An aspartate stands at the head of a run of hydrophobic strand residues in the target, a (+)-neomenthol dehydrogenase-like protein from Quercus, of which this sequence may be one domain. Its partner is a 70-residue minibinder. All structures here are computed, and each effect on binding is a judgment drawn from the modelled interface rather than a measurement.

Target: MAEATKKYAVVTGANKGTGFEICRKLASNGIVVVLTARDEKKGLEAVEKLREFGLSDHVVFHQLDVADPASIASFADFIKTKYGMLDILVLLKCFWWFN

Starting binder: QNSLELLLKAFWDLRKEKDKGTATVTVYNFNTDKEITGTISSFKEFVDFLKENDIFSEDSIFIFRLRFKP

The two are predicted to dock like this:
């Protein structure tokens, strides 16, 4: 029987809206999701909402400001240390264009 | 634009050592429901693939997946 390989995803700007819903759907399909947001408080609140869907075992928060090289480096170190790899990256590019 | 490339570089570099080499990249455009697929073997090829397909010029939500061929 083929070994089930765990998948890891990161979603930018994911504390609300479409990013949040993408996190919920990925997690409900057994993908481990790193929900990211610039605002730590809002990001942690979003993860708590996902707990209400029974998904807390598949979702973690990490702060990420996609416009900040130091934030990107810190995020990359976190993923490398905790998971060692990343399969899926979800970018809300409109966030990048407006900043 | 530099920040986007830095994030993509981090994503590319997060591959396991055994998976280094040629990869299949899939880019799904959430707003148009369209998907493109390319074979790339370096970060430069990854960026070139995205430029050739106007990913940097479109305001959308993109889902990037990297899959490694044995």
């Amino acid at each position: 029987m083929a070994e089930a390989t765990k998948k890891y995803a990161v979603v930018t700007g994911a504390n609300k809206g479409t990013g949040f819903e993408i996190c919920r759907k990925l997690a409900s399909n057994g993908i481990v999701v790193v929900l990211t947001a610039r605002d730590e408080k809002k990001g942690l609140e979003a993860v708590e909402k996902l707990r209400e869907f029974g998904l807390s075992d598949h979702v973690v928060f990490h702060q990420l400001d996609v416009a900040d090289p130091a934030s990107i480096a810190s995020f990359a170190d976190f993923i490398k240390t905790k998971y060692g790899m990343l399969d899926i990256l979800v970018l809300l590019k409109c966030f990048w264009w407006f900043n | 634009q530099n920040s986007l490339e830095l994030l993509l570089k981090a994503f590319w570099d997060l591959r396991k050592e055994k998976d280094k080499g040629t990869a299949t990249v899939t880019v799904y455009n959430f707003n148009t429901d369209k998907e493109i697929t390319g074979t790339i073997s370096s970060f430069k090829e990854f960026v070139d693939f995205l430029k050739e397909n106007d990913i940097f010029s479109e305001d959308s939500i993109f889902i990037f997946r990297l899959r490694f061929k044995p």

The binder's third strand pairs with the target backbone from that aspartate, D87, to L91, while its first helix lies against target P69, I72, I79 and L86. Each design adds mutations to the baseline, the best binder so far.

With L4M and R65S, predicted binding stays put. In the binder's first helix, methionine keeps the leucine's contact with target W96 and also reaches L91 and K93. On the third strand, serine only grazes target I88, against which the arginine rests. Either the gain and loss cancel or neither matters much, and the baseline stands.

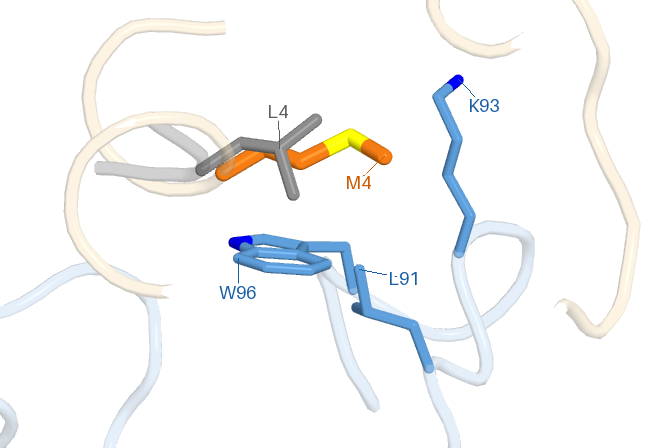
L4M beside target L91, K93 and W96, with the old side chain gray, the new one orange and target residues blue. These views use one predicted model apiece and draw its polar contacts as dashes; only those that persist from model to model count as bonds in the text.

A binder carrying F56E and F62I is predicted to hold the target far more loosely. Loop position 56 trades a faint contact with target W97 for one with K93. Strand position 62 keeps its backbone hydrogen bond to target L91, but binder F11 loses target D87 and I88 while gaining F75, and binder L14 loses M85. Removing both rings may shift the helix.

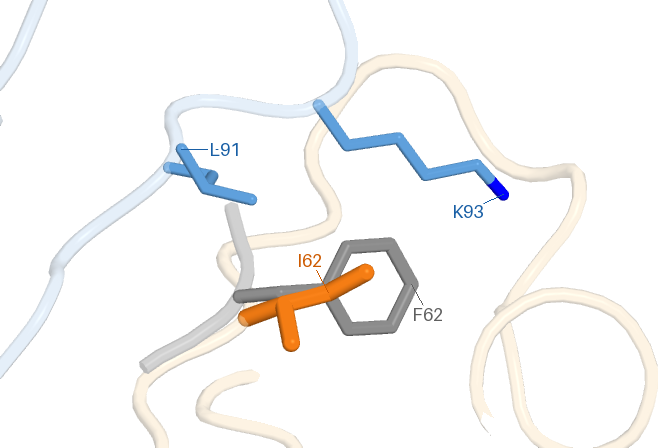
F62I with target L91 and K93.

Swapped into the baseline, L7Y and F62K severely impair predicted binding. No reliable pose emerges, so the new contacts are unknown. Binder L7 normally nestles against target I72 and F75, where tyrosine may be too large or polar, and lysine brings a charge to the paired strand. Either could be responsible.

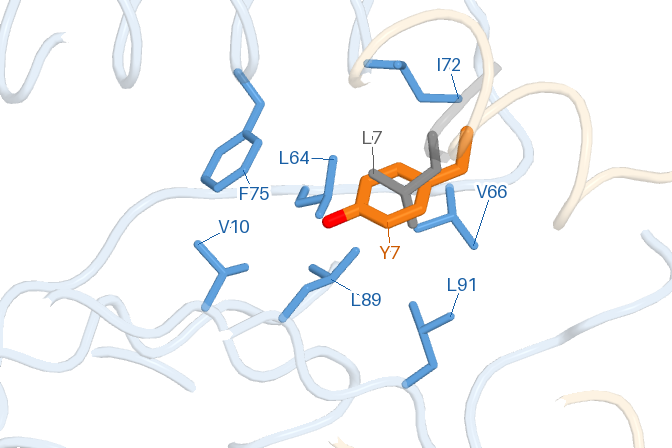
L7Y among target V66, I72, F75, L89 and L91.

The expected effect of F30P and F62W on affinity is detrimental. The binder's loop residue F30 covers target T18 and I22, and proline makes no lasting contact in its place. Tryptophan preserves the backbone bond to target L91, while binder R65 comes near the like charge of target K7. Position 62 has now changed in three weaker designs, though never alone.

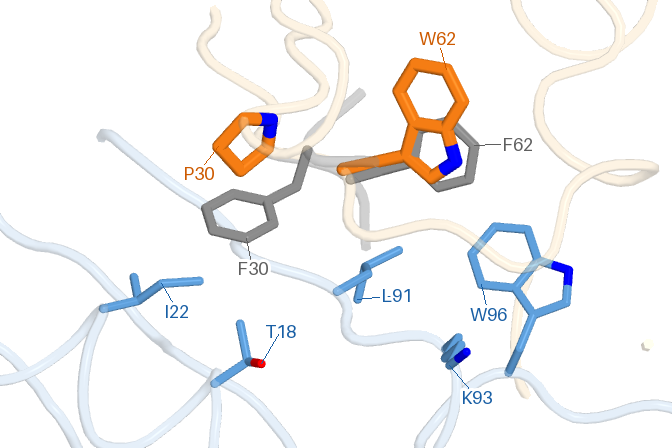
F62W and F30P with target T18, I22, L91, K93 and W96.

For L8F with F11L, the prediction is strongly unfavorable, and the model finds no dependable pose. Binder F11 spreads from the first helix across target L86 to L89, whereas L8 just brushes L89 and L91. Shrinking the central ring may leave a gap, and enlarging its neighbor may crowd the target strand.

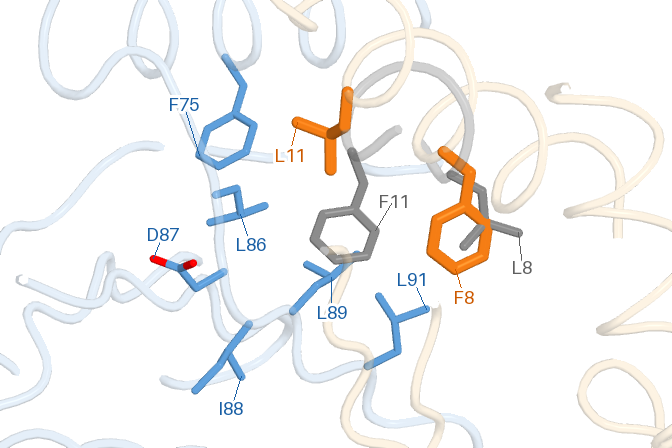
F11L and L8F with target F75, L86 to L89 and L91.

With S3T and K16R, predicted binding goes up. Early in the helix, threonine hydrogen-bonds to the backbone of target V66 instead of A67 and touches both A67 and P69. In the loop beyond, where lysine has no stable partner, arginine forms a salt bridge with target D87, lies along M85 and bonds to the K6 backbone, a combination suited to its broad guanidinium group. Binder L14 also gains a backbone bond to target L86. Credit cannot be divided, and both mutations enter the baseline.

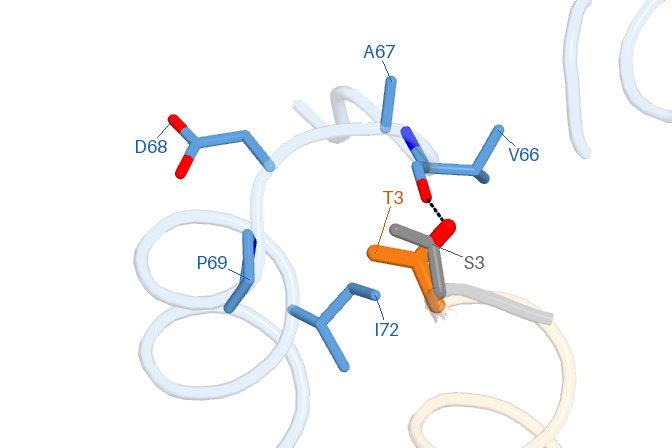
S3T with target V66, A67, D68, P69 and I72.

The design with R65S and L66I is predicted to bind much as the baseline does. Serine again makes only glancing contact with target D87 and I88, and isoleucine retains the strand's backbone bond to D87. Arginine thus appears dispensable at 65, and position 66 seems to work through its main chain.

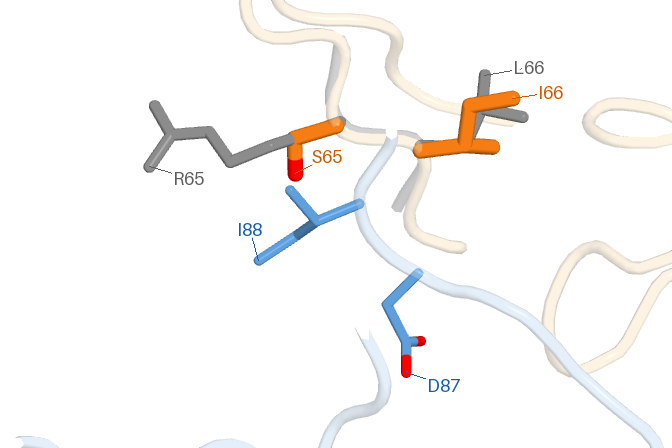
R65S and L66I with target D87 and I88.

Introducing L6V and S60A does not appreciably alter predicted binding. The shorter valine on the helix keeps target I72 but no longer reaches P69. Alanine in the loop loses the backbone bond to target K93, while binder L14 gains contact with target A76. Neither lost contact looks essential.

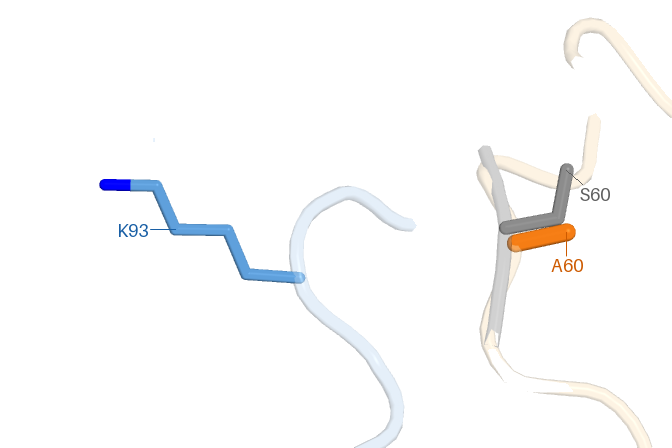
S60A beside target K93.

For R16F and R67Q, the computed effect on affinity is detrimental. Phenylalanine gives up the arginine's hold on target K6, M85 and D87, and binder L14 loses its backbone bond to L86. Glutamine, on the third strand, merely skims target K7. Binder R15 takes over the contacts with M85 and D87, apparently without making up the difference.

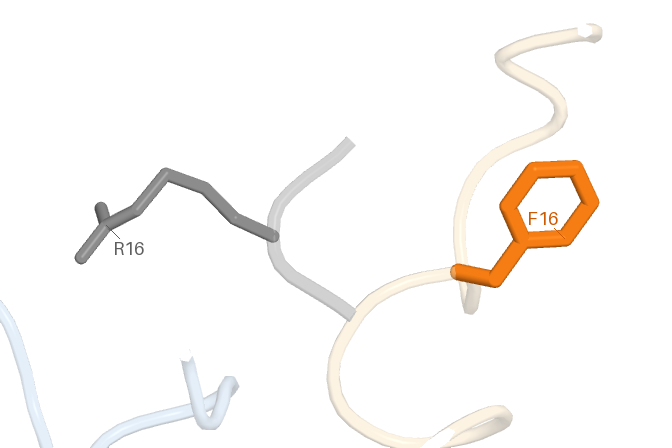
R16F, with the old binder laid onto the new pose and no target residue close enough to draw.

F56V with S60Y is predicted to be highly unfavorable. Neither loop position keeps a consistent target contact: the light touch on W96 and the backbone bond to K93 vanish, and binder I61 leaves target T18. Since the S60A design tolerates losing that bond, tyrosine's bulk or the removal of F56 is a likelier cause.

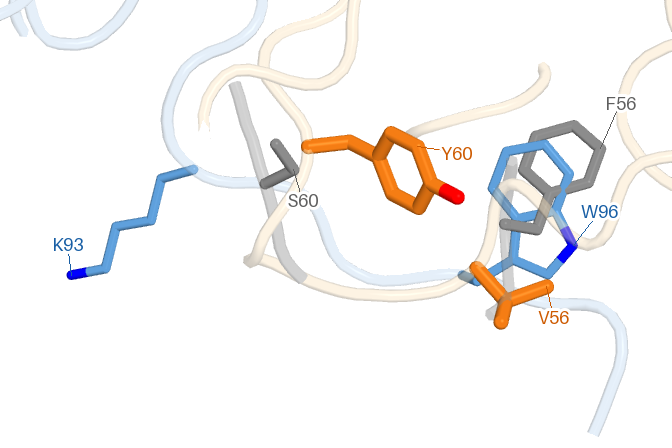
S60Y and F56V with target K93 and W96.

On making I61T and R65E, modelled binding rises. Threonine, just before the third strand, gives up target T18, stays against L92 and adds a hydrogen bond to the K93 backbone. Glutamate keeps the contact with target I88 and forms a salt bridge with K7, plausibly a better match for that lysine than arginine is. The two are not tested separately, and both join the baseline.

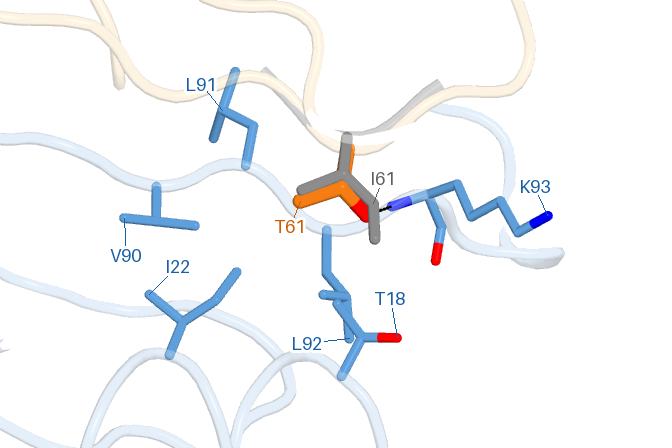
I61T with target T18, I22 and V90 to K93.

With T22K and I63M, the binder is expected to hold the target about as tightly as before. Loop position 22 has no regular target contact in either form. On the strand, methionine extends from target V90 to I88 as well, but binder F30 loses target T18. The baseline is kept.

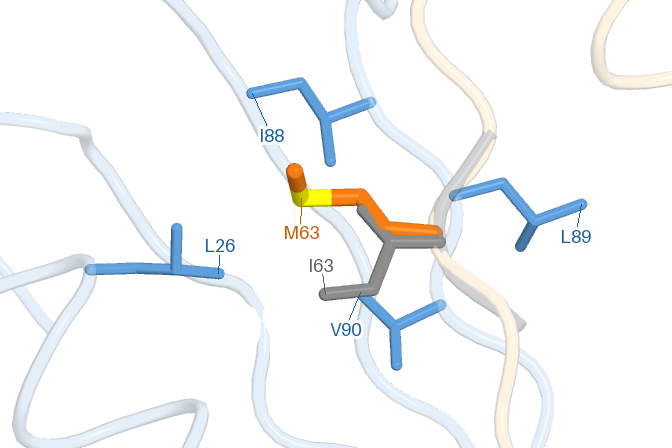
I63M with target L26, I88, L89 and V90.

Placed in the baseline, I63M and R67E leave predicted binding essentially unchanged. Methionine repeats its reach to target I88, and binder F30 again loses T18. Glutamate 67 gains a salt bridge with target K7, which may add little because the baseline already offers that lysine binder E65.

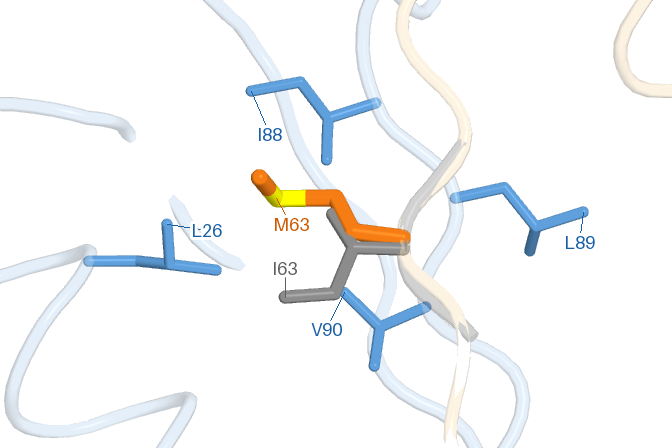
I63M, from the design with R67E, beside target L26 and I88 to V90.

No effect on affinity is expected from F11Y and D59Q. Tyrosine preserves the ring's footprint on target L86 to L89 and adds a hydrogen bond to the D87 backbone. Loop position 59 moves from target K93 to F95, and the bond to the K93 backbone passes from binder T61 to S60. Position 11 evidently has room for a hydroxyl, though the pair brings no net gain.

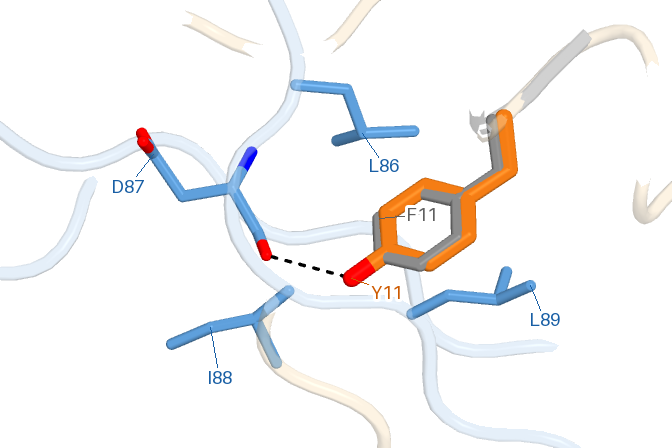
F11Y with target L86, D87, I88 and L89.

For A10I and D59K, the prediction is neutral. Isoleucine firms up the helix's slight contact with target A76, and lysine lies against target W96 rather than K93. Binder T3, L7 and S60 gain contacts with target I72, V66 and W96, respectively. The contacts do not explain the lack of improvement, but position 59 appears to tolerate a reversal of charge.

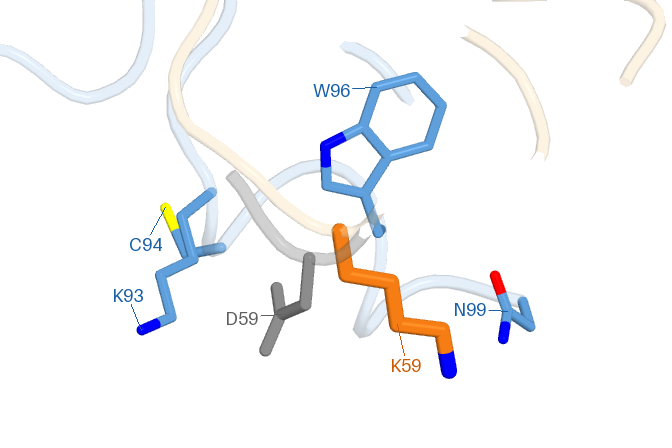
D59K with target K93, C94, W96 and N99.

With R16E and F30E, predicted binding goes down. Glutamate 16 still touches target M85 but loses the K6 backbone bond and the salt bridge to D87, whose charge it now shares. Glutamate 30 scarcely reaches target T18 and I22, a surface probably better suited to a nonpolar ring. Both positions also change in earlier weaker designs, so either may contribute.

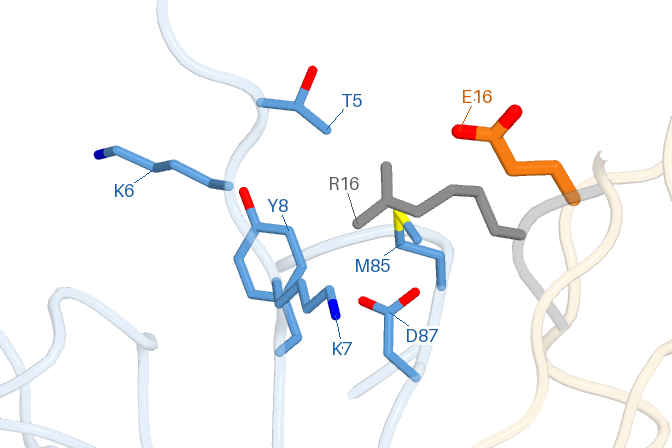
R16E with target K6, K7, M85 and D87.

The best design overall carries S3T, K16R, I61T and R65E. Its modelled interface is confident, and it is predicted to bind far better than the starting binder.

Final binder: QNTLELLLKAFWDLRREKDKGTATVTVYNFNTDKEITGTISSFKEFVDFLKENDIFSEDSTFIFELRFKP

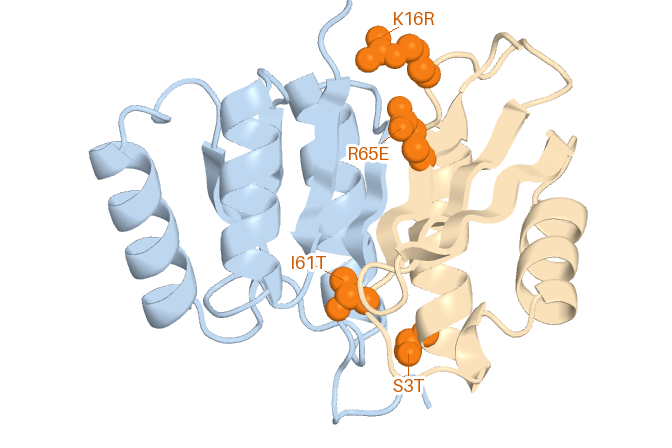
The final complex, with the target pale blue, the binder pale orange and side chains that differ from the start as orange spheres.

The predictions favor a binder that pairs its backbone with target D87, L89 and L91 through positions 66, 64 and 62, with hydrophobic side chains at 63 and 64. Along the helix they favor leucine at 7 against target I72, phenylalanine or tyrosine at 11 over L86 to L89, and the retained leucine at 14 against I79 and L86. Phenylalanine at 30 covers target T18 and I22. Around this core, the preferred polar residues are arginine at 16 for target D87, glutamate at 65 for K7, and threonines at 3 and 61 for the V66 and K93 backbones.

With the caveat that every mutation is tested in a pair, the predictions argue against replacing binder F30, F56, F62 or R16, shrinking F11, or adding aromatic bulk at 7, 8 or 60. Extra contacts at 4, 10, 59, 63 and 67 bring no predicted gain in the combinations tried.